Target, a type III effector from Pseudomonadota: MMPNARRVYRESVLWHGTSMQSKIDLRNKGFDVSRKTDGATEGASTSYSAPTEELIRNARRHNYLTAYDVSARNYARRANPENPALVRTIGVKSNLNIELDPDSKDENGEVFGFNCRTTDSIPKKYIIGSKSSQPGADAKVFRKELSNAGFEVSTSRAGELLRAVQSDSEDDF

Starting design, a 73-residue minibinder: MSKEKLEENKKELEKLKQEYKRLDKIFKRIAKEGGPPMPPEKEKAFQSLTKKLFKAMIKIFDIEDEIEEEEDE

The predicted pose of the binder on its target:
Amino acid sequence: MMPNARRVYRESVLWHGTSMQSKIDLRNKGFDVSRKTDGATEGASTSYSAPTEELIRNARRHNYLTAYDVSARNYARRANPENPALVRTIGVKSNLNIELDPDSKDENGEVFGFNCRTTDSIPKKYIIGSKSSQPGADAKVFRKELSNAGFEVSTSRAGELLRAVQSDSEDDF
Amino acid sequence: MSKEKLEENKKELEKLKQEYKRLDKIFKRIAKEGGPPMPPEKEKAFQSLTKKLFKAMIKIFDIEDEIEEEEDE
Repeated sequence: MMPNARRVYRESVLWHGTSMQSKIDLRNKGFDVSRKTDGATEGASTSYSAPTEELIRNARRHNYLTAYDVSARNYARRANPENPALVRTIGVKSNLNIELDPDSKDENGEVFGFNCRTTDSIPKKYIIGSKSSQPGADAKVFRKELSNAGFEVSTSRAGELLRAVQSDSEDDF
Repeated sequence: MSKEKLEENKKELEKLKQEYKRLDKIFKRIAKEGGPPMPPEKEKAFQSLTKKLFKAMIKIFDIEDEIEEEEDE
């Protein structure tokens, strides 16, 4: 049986750190791997070293996400120091081909991070709207947003996901 | 599995959740001091904490699955 490592990526809210302009585009169009450019690599590096040609090529082919909001905030700040932004997606029960980011392995090949990636485009319906992050939002409101995205969950489960979303505001850098 | 073993698993689950919270707080404090790219020693500490957090989440999932199986009996 596969370890629960993939469950982390498929059962969590997945974060993407970017610029405010890119956030607007992503919310309108979704994540489209065919539209990526070489400039998208500046936030992809997690190492001390400069990006390799392989890292640049992979950044052009993948949408990168993380189950840990701090990682996305750090990427957003590094790549977009003047106007960083966060985008949140529903990874729960999606049919997306989400895999471990190979750069999340240490020198012994052991997984050490929450980072994942996919060569699939991510439809905009999987992007969590900012209304769910507002103070006063409740589990019933969030359940409706999840239902509009095609994810049918109980109000109790929606509440659990909402608490995770509300504890890490998109606007707090 | 006995009722006593189920309660032991529930206590272990709570312990793991508290450890996750503790590690998460430390990680957030370090990340506020400066994120990647960073000097090699700080990067190594970042990797170590990230690994501990990830392993803790996996253990939480494993214990939750055991509890669900036991409650189905």

The target site included the helical segments N4–E11, D69–R78 and T155–E160, the strand residue Y68, and loop residues from K105 to F114. The binder consisted of two helices joined by a loop. All structures and binding effects described here, however plausible, were computed rather than measured.

## Variant 1

Engineered into the starting design, Y20F (helix 1), P37H (loop) and Q47K (helix 2) left predicted binding about the same. Neither binder could be placed reliably on the target, so contacts offered no explanation. The starting sequence remained the working design.

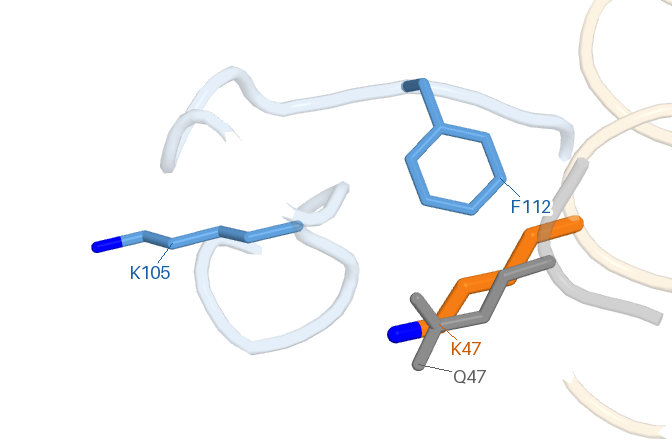
Q47K with target K105 and F112 (old side chain gray, new side chain orange, target residues blue). Here and below, any dashes link polar atoms that lie close in one sampled model; the text counts only contacts that most of the models share.

## Variant 2

D24F in helix 1 with E64I in helix 2 was predicted to reduce affinity and was dropped. Both changes replaced an acid with a hydrophobic side chain, but the binding mode remained too uncertain to explain the loss.

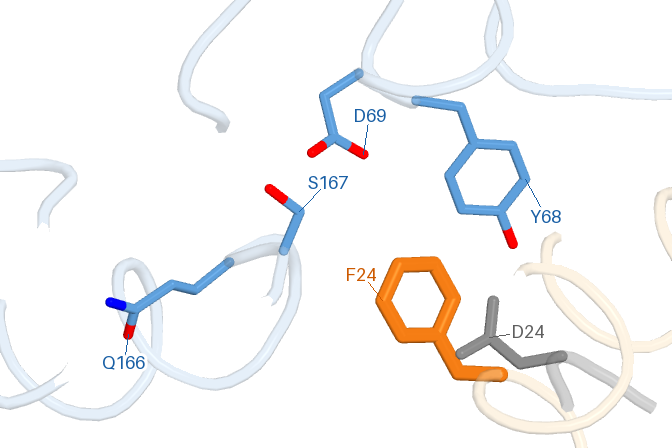
D24F with target Y68, D69, Q166 and S167.

## Variant 3

Given E43D and T50V in helix 2, modelled binding stayed about level. Shortening an acid and swapping a hydroxyl for a methyl produced no well-defined complex, and neither change was kept.

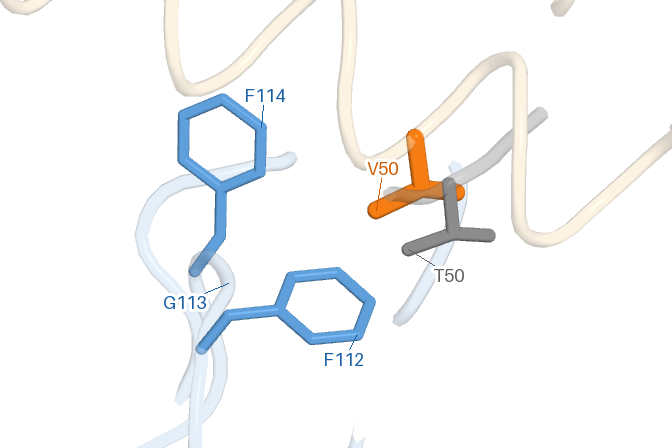
T50V with target F112, G113 and F114.

## Variant 4

With D24I and the loop change P39L, computed affinity decreased, and both were discarded. A hydrophobic replacement for binder D24 again accompanied a loss, though there were no dependable contacts to interpret.

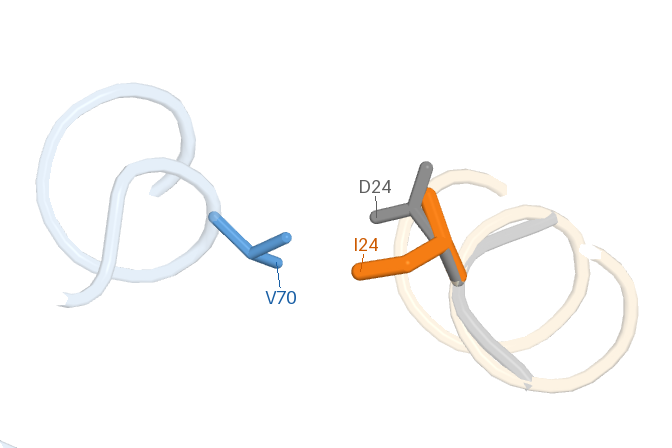
D24I with target V70, the old binder superimposed on the new pose.

## Variant 5

The predicted outcome of F27V and E43K was an improvement in binding, and both entered the working design. The binder now adopted a defined position, with V27 in helix 1 resting against target Y68. K43 made no persistent contact. The smaller valine may have let the helix approach, although the charge reversal at position 43 could also have contributed.

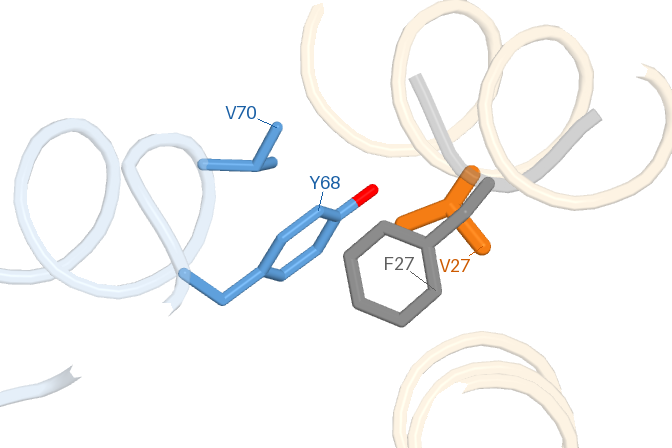
F27V with target Y68 and V70.

## Variant 6

Introduced into the binder loop, P36Y and M38I greatly tightened predicted binding and were carried forward. P36 had lain against target R77 and R78, whereas Y36 spread across V70, R73, N74 and R77. M38 had only grazed target N74, while I38 packed against it and formed a backbone hydrogen bond to it.

Binder K28 also gained a salt bridge to target D69, and binder P37 reached R78. The broad ring and the β-branched isoleucine probably seated the loop along this target helix, though their effects were not separated.

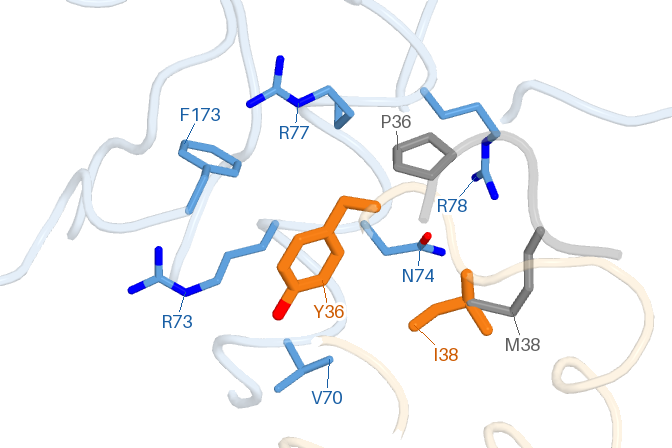
P36Y and M38I with target V70, R73, N74, R77, R78 and F173.

## Variant 7

K15E with I58V was computed to be roughly affinity-neutral and was not adopted. Position 15 in helix 1 had no lasting contact in either form. In helix 2, I58 had touched target P3 and N4, and V58 touched N4 and A5, while binder D62 gained a hydrogen bond to N4. The smaller side chain apparently traded comparable contacts.

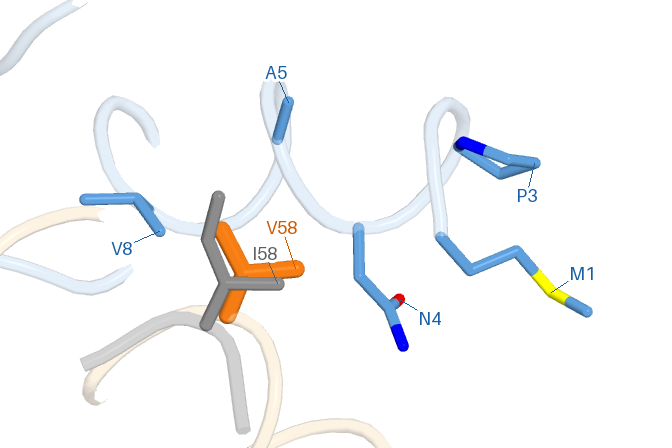
I58V with target M1, P3, N4, A5 and V8.

## Variant 8

With K28R and K55E, expected binding held about level, and the working design was unchanged. R28 preserved the salt bridge to target D69 and the packing on V70, but approached the positively charged R73. In helix 2, E55 gave up the lysine's contact with target F112, which therefore seemed dispensable.

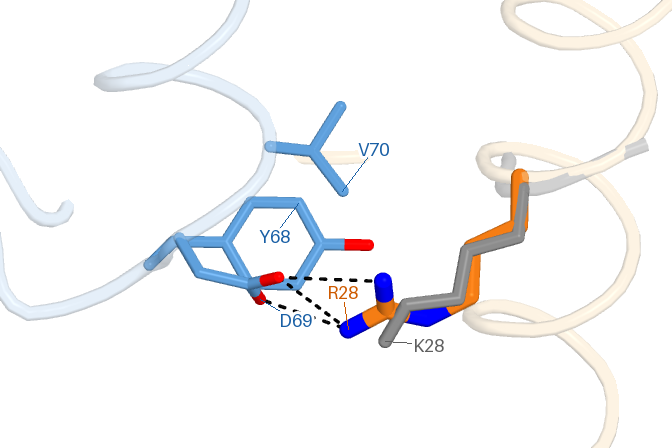
K28R with target Y68, D69 and V70.

## Variant 9

The predicted affinity of the Y20I, F54I and E68R variant fell sharply, and it was rejected. No reliable complex remained. In helix 2, F54 had nestled among target A5, V8, Y9, F112, G113 and F114, and E68 had contacted S154. Binder Y20 had only brushed Y68 and F114. Removing the ring from the largely hydrophobic pocket around F54 was a likely cause, but was not tested alone.

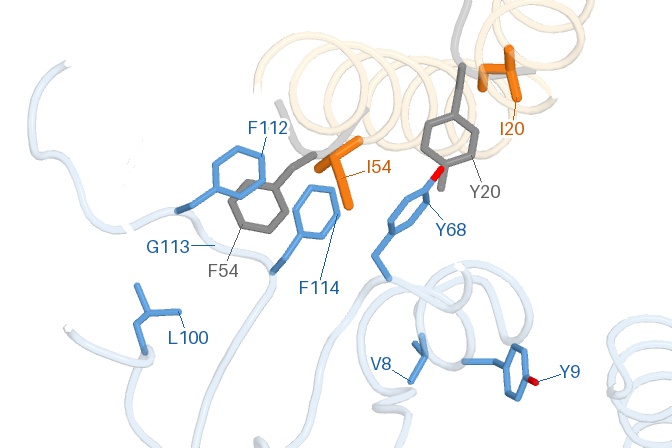
F54I and Y20I with target V8, Y9, Y68, L100, F112, G113 and F114.

## Variant 10

The modelled result of Y36W and L53E was a large loss of binding, and neither was retained. The binder no longer held a defined position. L53 in helix 2 had packed against target Y68 and F114, aromatic neighbours poorly suited to a carboxylate. Tryptophan may also have been too bulky for the tyrosine's place along target V70–R77.

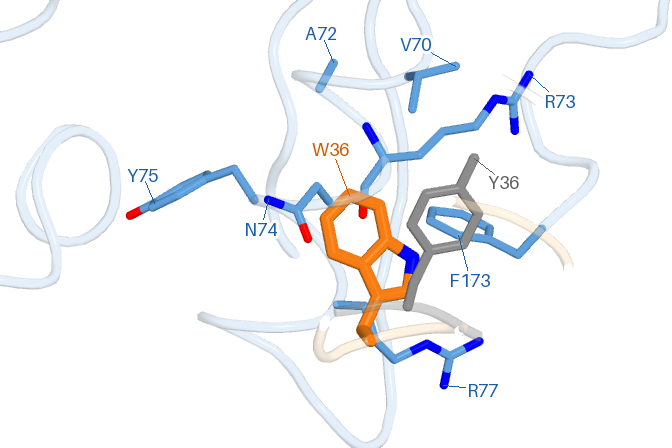
Y36W with target V70, A72, R73, N74, Y75, R77 and F173, the variant superimposed on the earlier design's pose.

## Variant 11

Built into helix 2, F46Q, K51E and D65E loosened predicted binding and were set aside. Q46 exchanged packing on target V70 for a hydrogen bond to N74. E51 still touched target F112 but lost the salt bridge to D106, and E65 merely skimmed N4 and R7, where D65 had paired with R7.

Binder Y36 also slid from V70, R73 and N74 toward R78. The lost salt bridges and displaced loop plausibly outweighed the new hydrogen bonding.

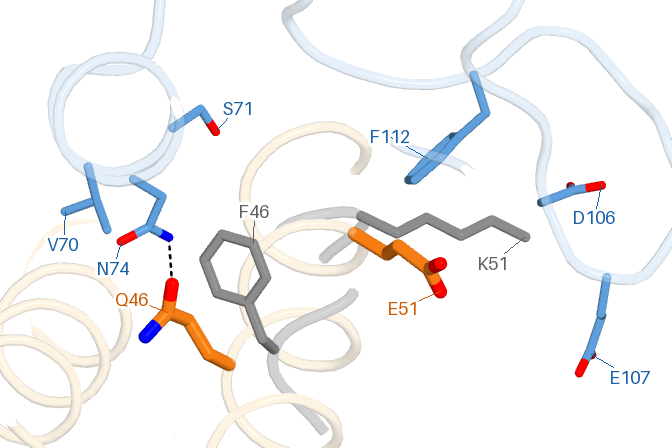
K51E and F46Q with target V70, S71, N74, D106, E107 and F112.

## Variant 12

G35N, K55E and M57K together were predicted to enhance affinity and joined the working design. In the loop, N35 lightly touched target R77, where glycine had made no stable contact. E55 again released target F112. K57 in helix 2 kept the methionine's contacts with V8 and F114, presumably through its aliphatic stem.

Elsewhere, binder T50 moved from target F114 to Y68, D65 gained a salt bridge to target R157, and E68 hydrogen-bonded to the backbone of target S156. The benefit may thus have been indirect, and no single change could be credited.

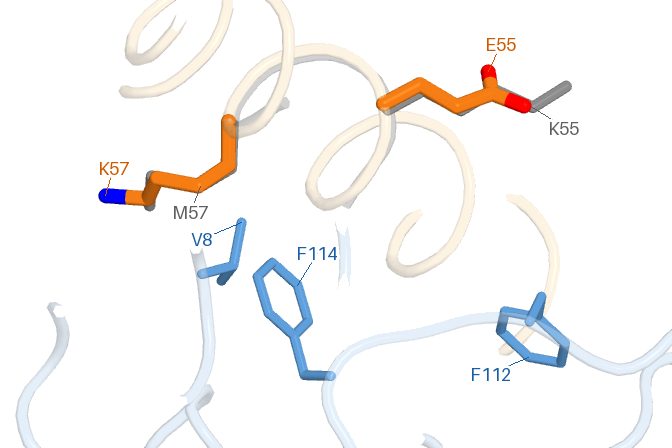
M57K and K55E with target V8, F112 and F114.

## Variant 13

Given F46N and I58L, computed binding dropped steeply, and the pair was discarded. N46 lost the phenylalanine's contact with target V70, while L58 kept N4 and added V8. The binder loop lost the I38 hydrogen bond to N74 and some packing on R73 and R77. As with F46Q, a polar residue at position 46 accompanied a shifted loop, suggesting that the ring helped support it.

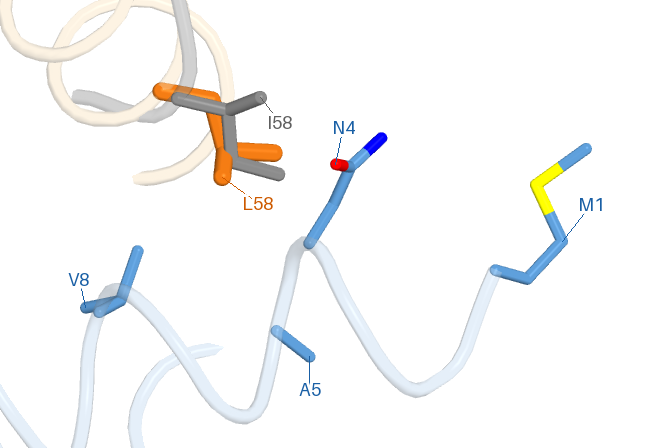
I58L with target M1, N4, A5 and V8.

## Variant 14

Expected affinity decreased greatly with K28S and Y36W, which were not kept. S28 lost the salt bridge to target D69 and only grazed Y68 and V70. W36 left target R73, N74 and R77 for R78, and the I38 hydrogen bond disappeared. Serine was probably too short and tryptophan a poor fit, although Y36W was never tested alone.

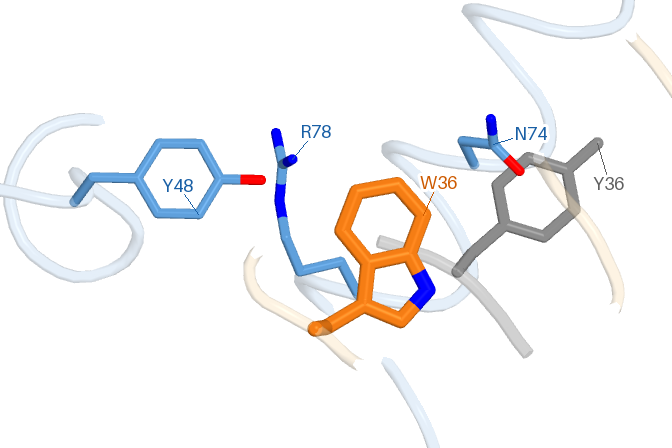
Y36W with target Y48, N74 and R78, the old binder superimposed on the new pose.

## Variant 15

The predicted effect of I38Q and F61P was a severe loss of binding, and both were rejected. Q38 let go of target N74. F61 in helix 2 had contacted target R7, V8, E11 and R157, whereas P61 engaged only R7, and binder D65 lost its salt bridge to R157. Proline removed a broad packing surface and may also have distorted the helix.

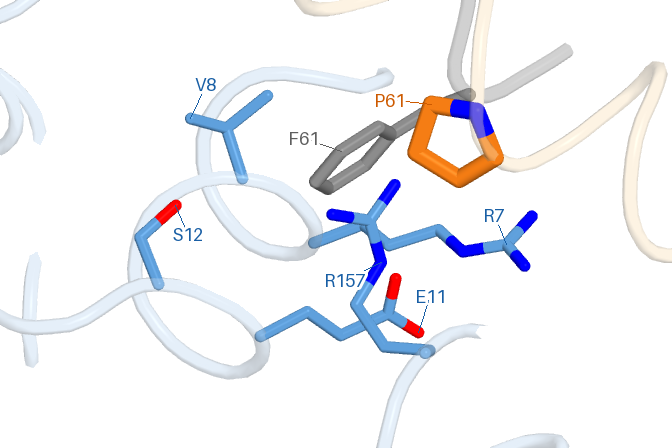
F61P with target R7, V8, E11, S12 and R157.

## Variant 16

Added to the working design, K28R, F54Y and D65S weakened modelled binding and were not retained. R28 behaved as in variant 8, pointing to the other changes as likelier causes. Y54 stayed in the pocket but lost target Y9, perhaps to accommodate its hydroxyl. S65 replaced salt bridges to target R7 and R157 with a hydrogen bond to R7, leaving that basic patch less well complemented.

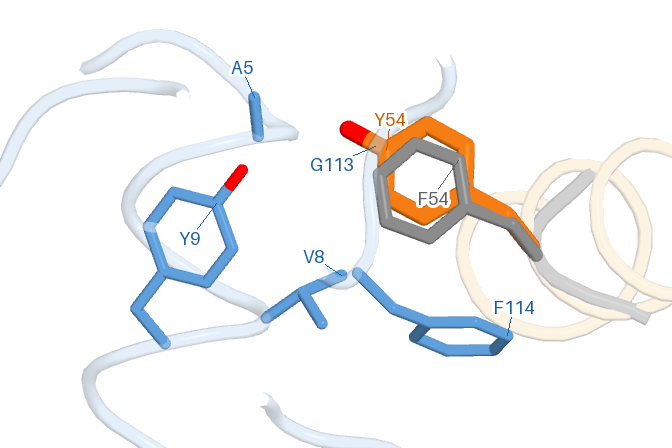
F54Y with target A5, V8, Y9, G113 and F114.

## Variant 17

Y20L with D24A was predicted to reduce affinity strongly and was dropped. The binder could no longer be placed with confidence. D24 had hydrogen-bonded to target Y68 despite lying near the acidic D69, and Y20 had lightly touched Y68 and F114. Either the hydrogen bond or the ring may have helped position helix 1.

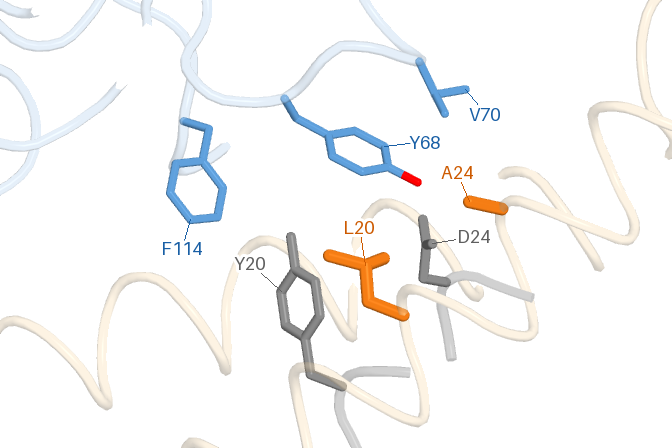
D24A and Y20L with target Y68, V70 and F114.

## Final design and target preferences

The best design was variant 12, which carried F27V, G35N, P36Y, M38I, E43K, K55E and M57K and was predicted to bind far better than the start.

Final sequence: MSKEKLEENKKELEKLKQEYKRLDKIVKRIAKEGNYPIPPEKKKAFQSLTKKLFEAKIKIFDIEDEIEEEEDE

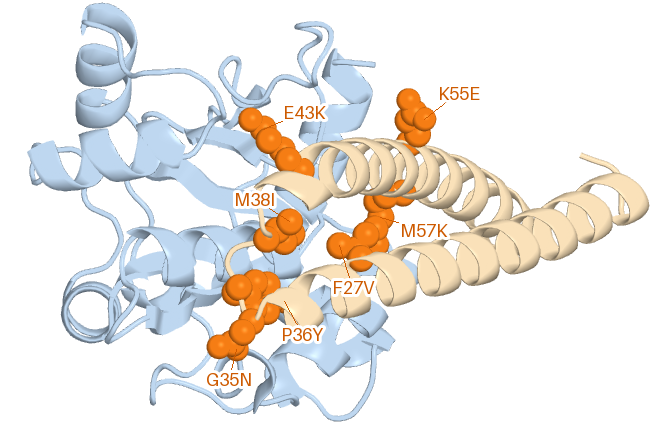
The final complex, with the target pale blue, the binder pale orange and side chains that differ from the start as orange spheres.

The predictions favored a hydrophobic face on binder helix 2, with L53 against target Y68 and F114, F54 in the pocket around V8, Y9 and F114, and F61 beside R7 and R157. Along the target's V70–R78 segment, they favored a compact V27, an aromatic F46 and a loop bearing Y36 and I38, its backbone bonded to N74. Polar partners surrounded this packing: binder K28 and K51 for target D69 and D106, binder D62, E64 and D65 for the R7 and R157 patch, and binder D24 for Y68.

The predictions disfavored variants with polar residues at binder positions 38, 46 or 53, tryptophan at 36, proline at 61, aliphatic residues at 20, replacements of D24, F54 or D65, or no positive charge at 28 or 51. Because every variant combined changes, each of these preferences remained an inference.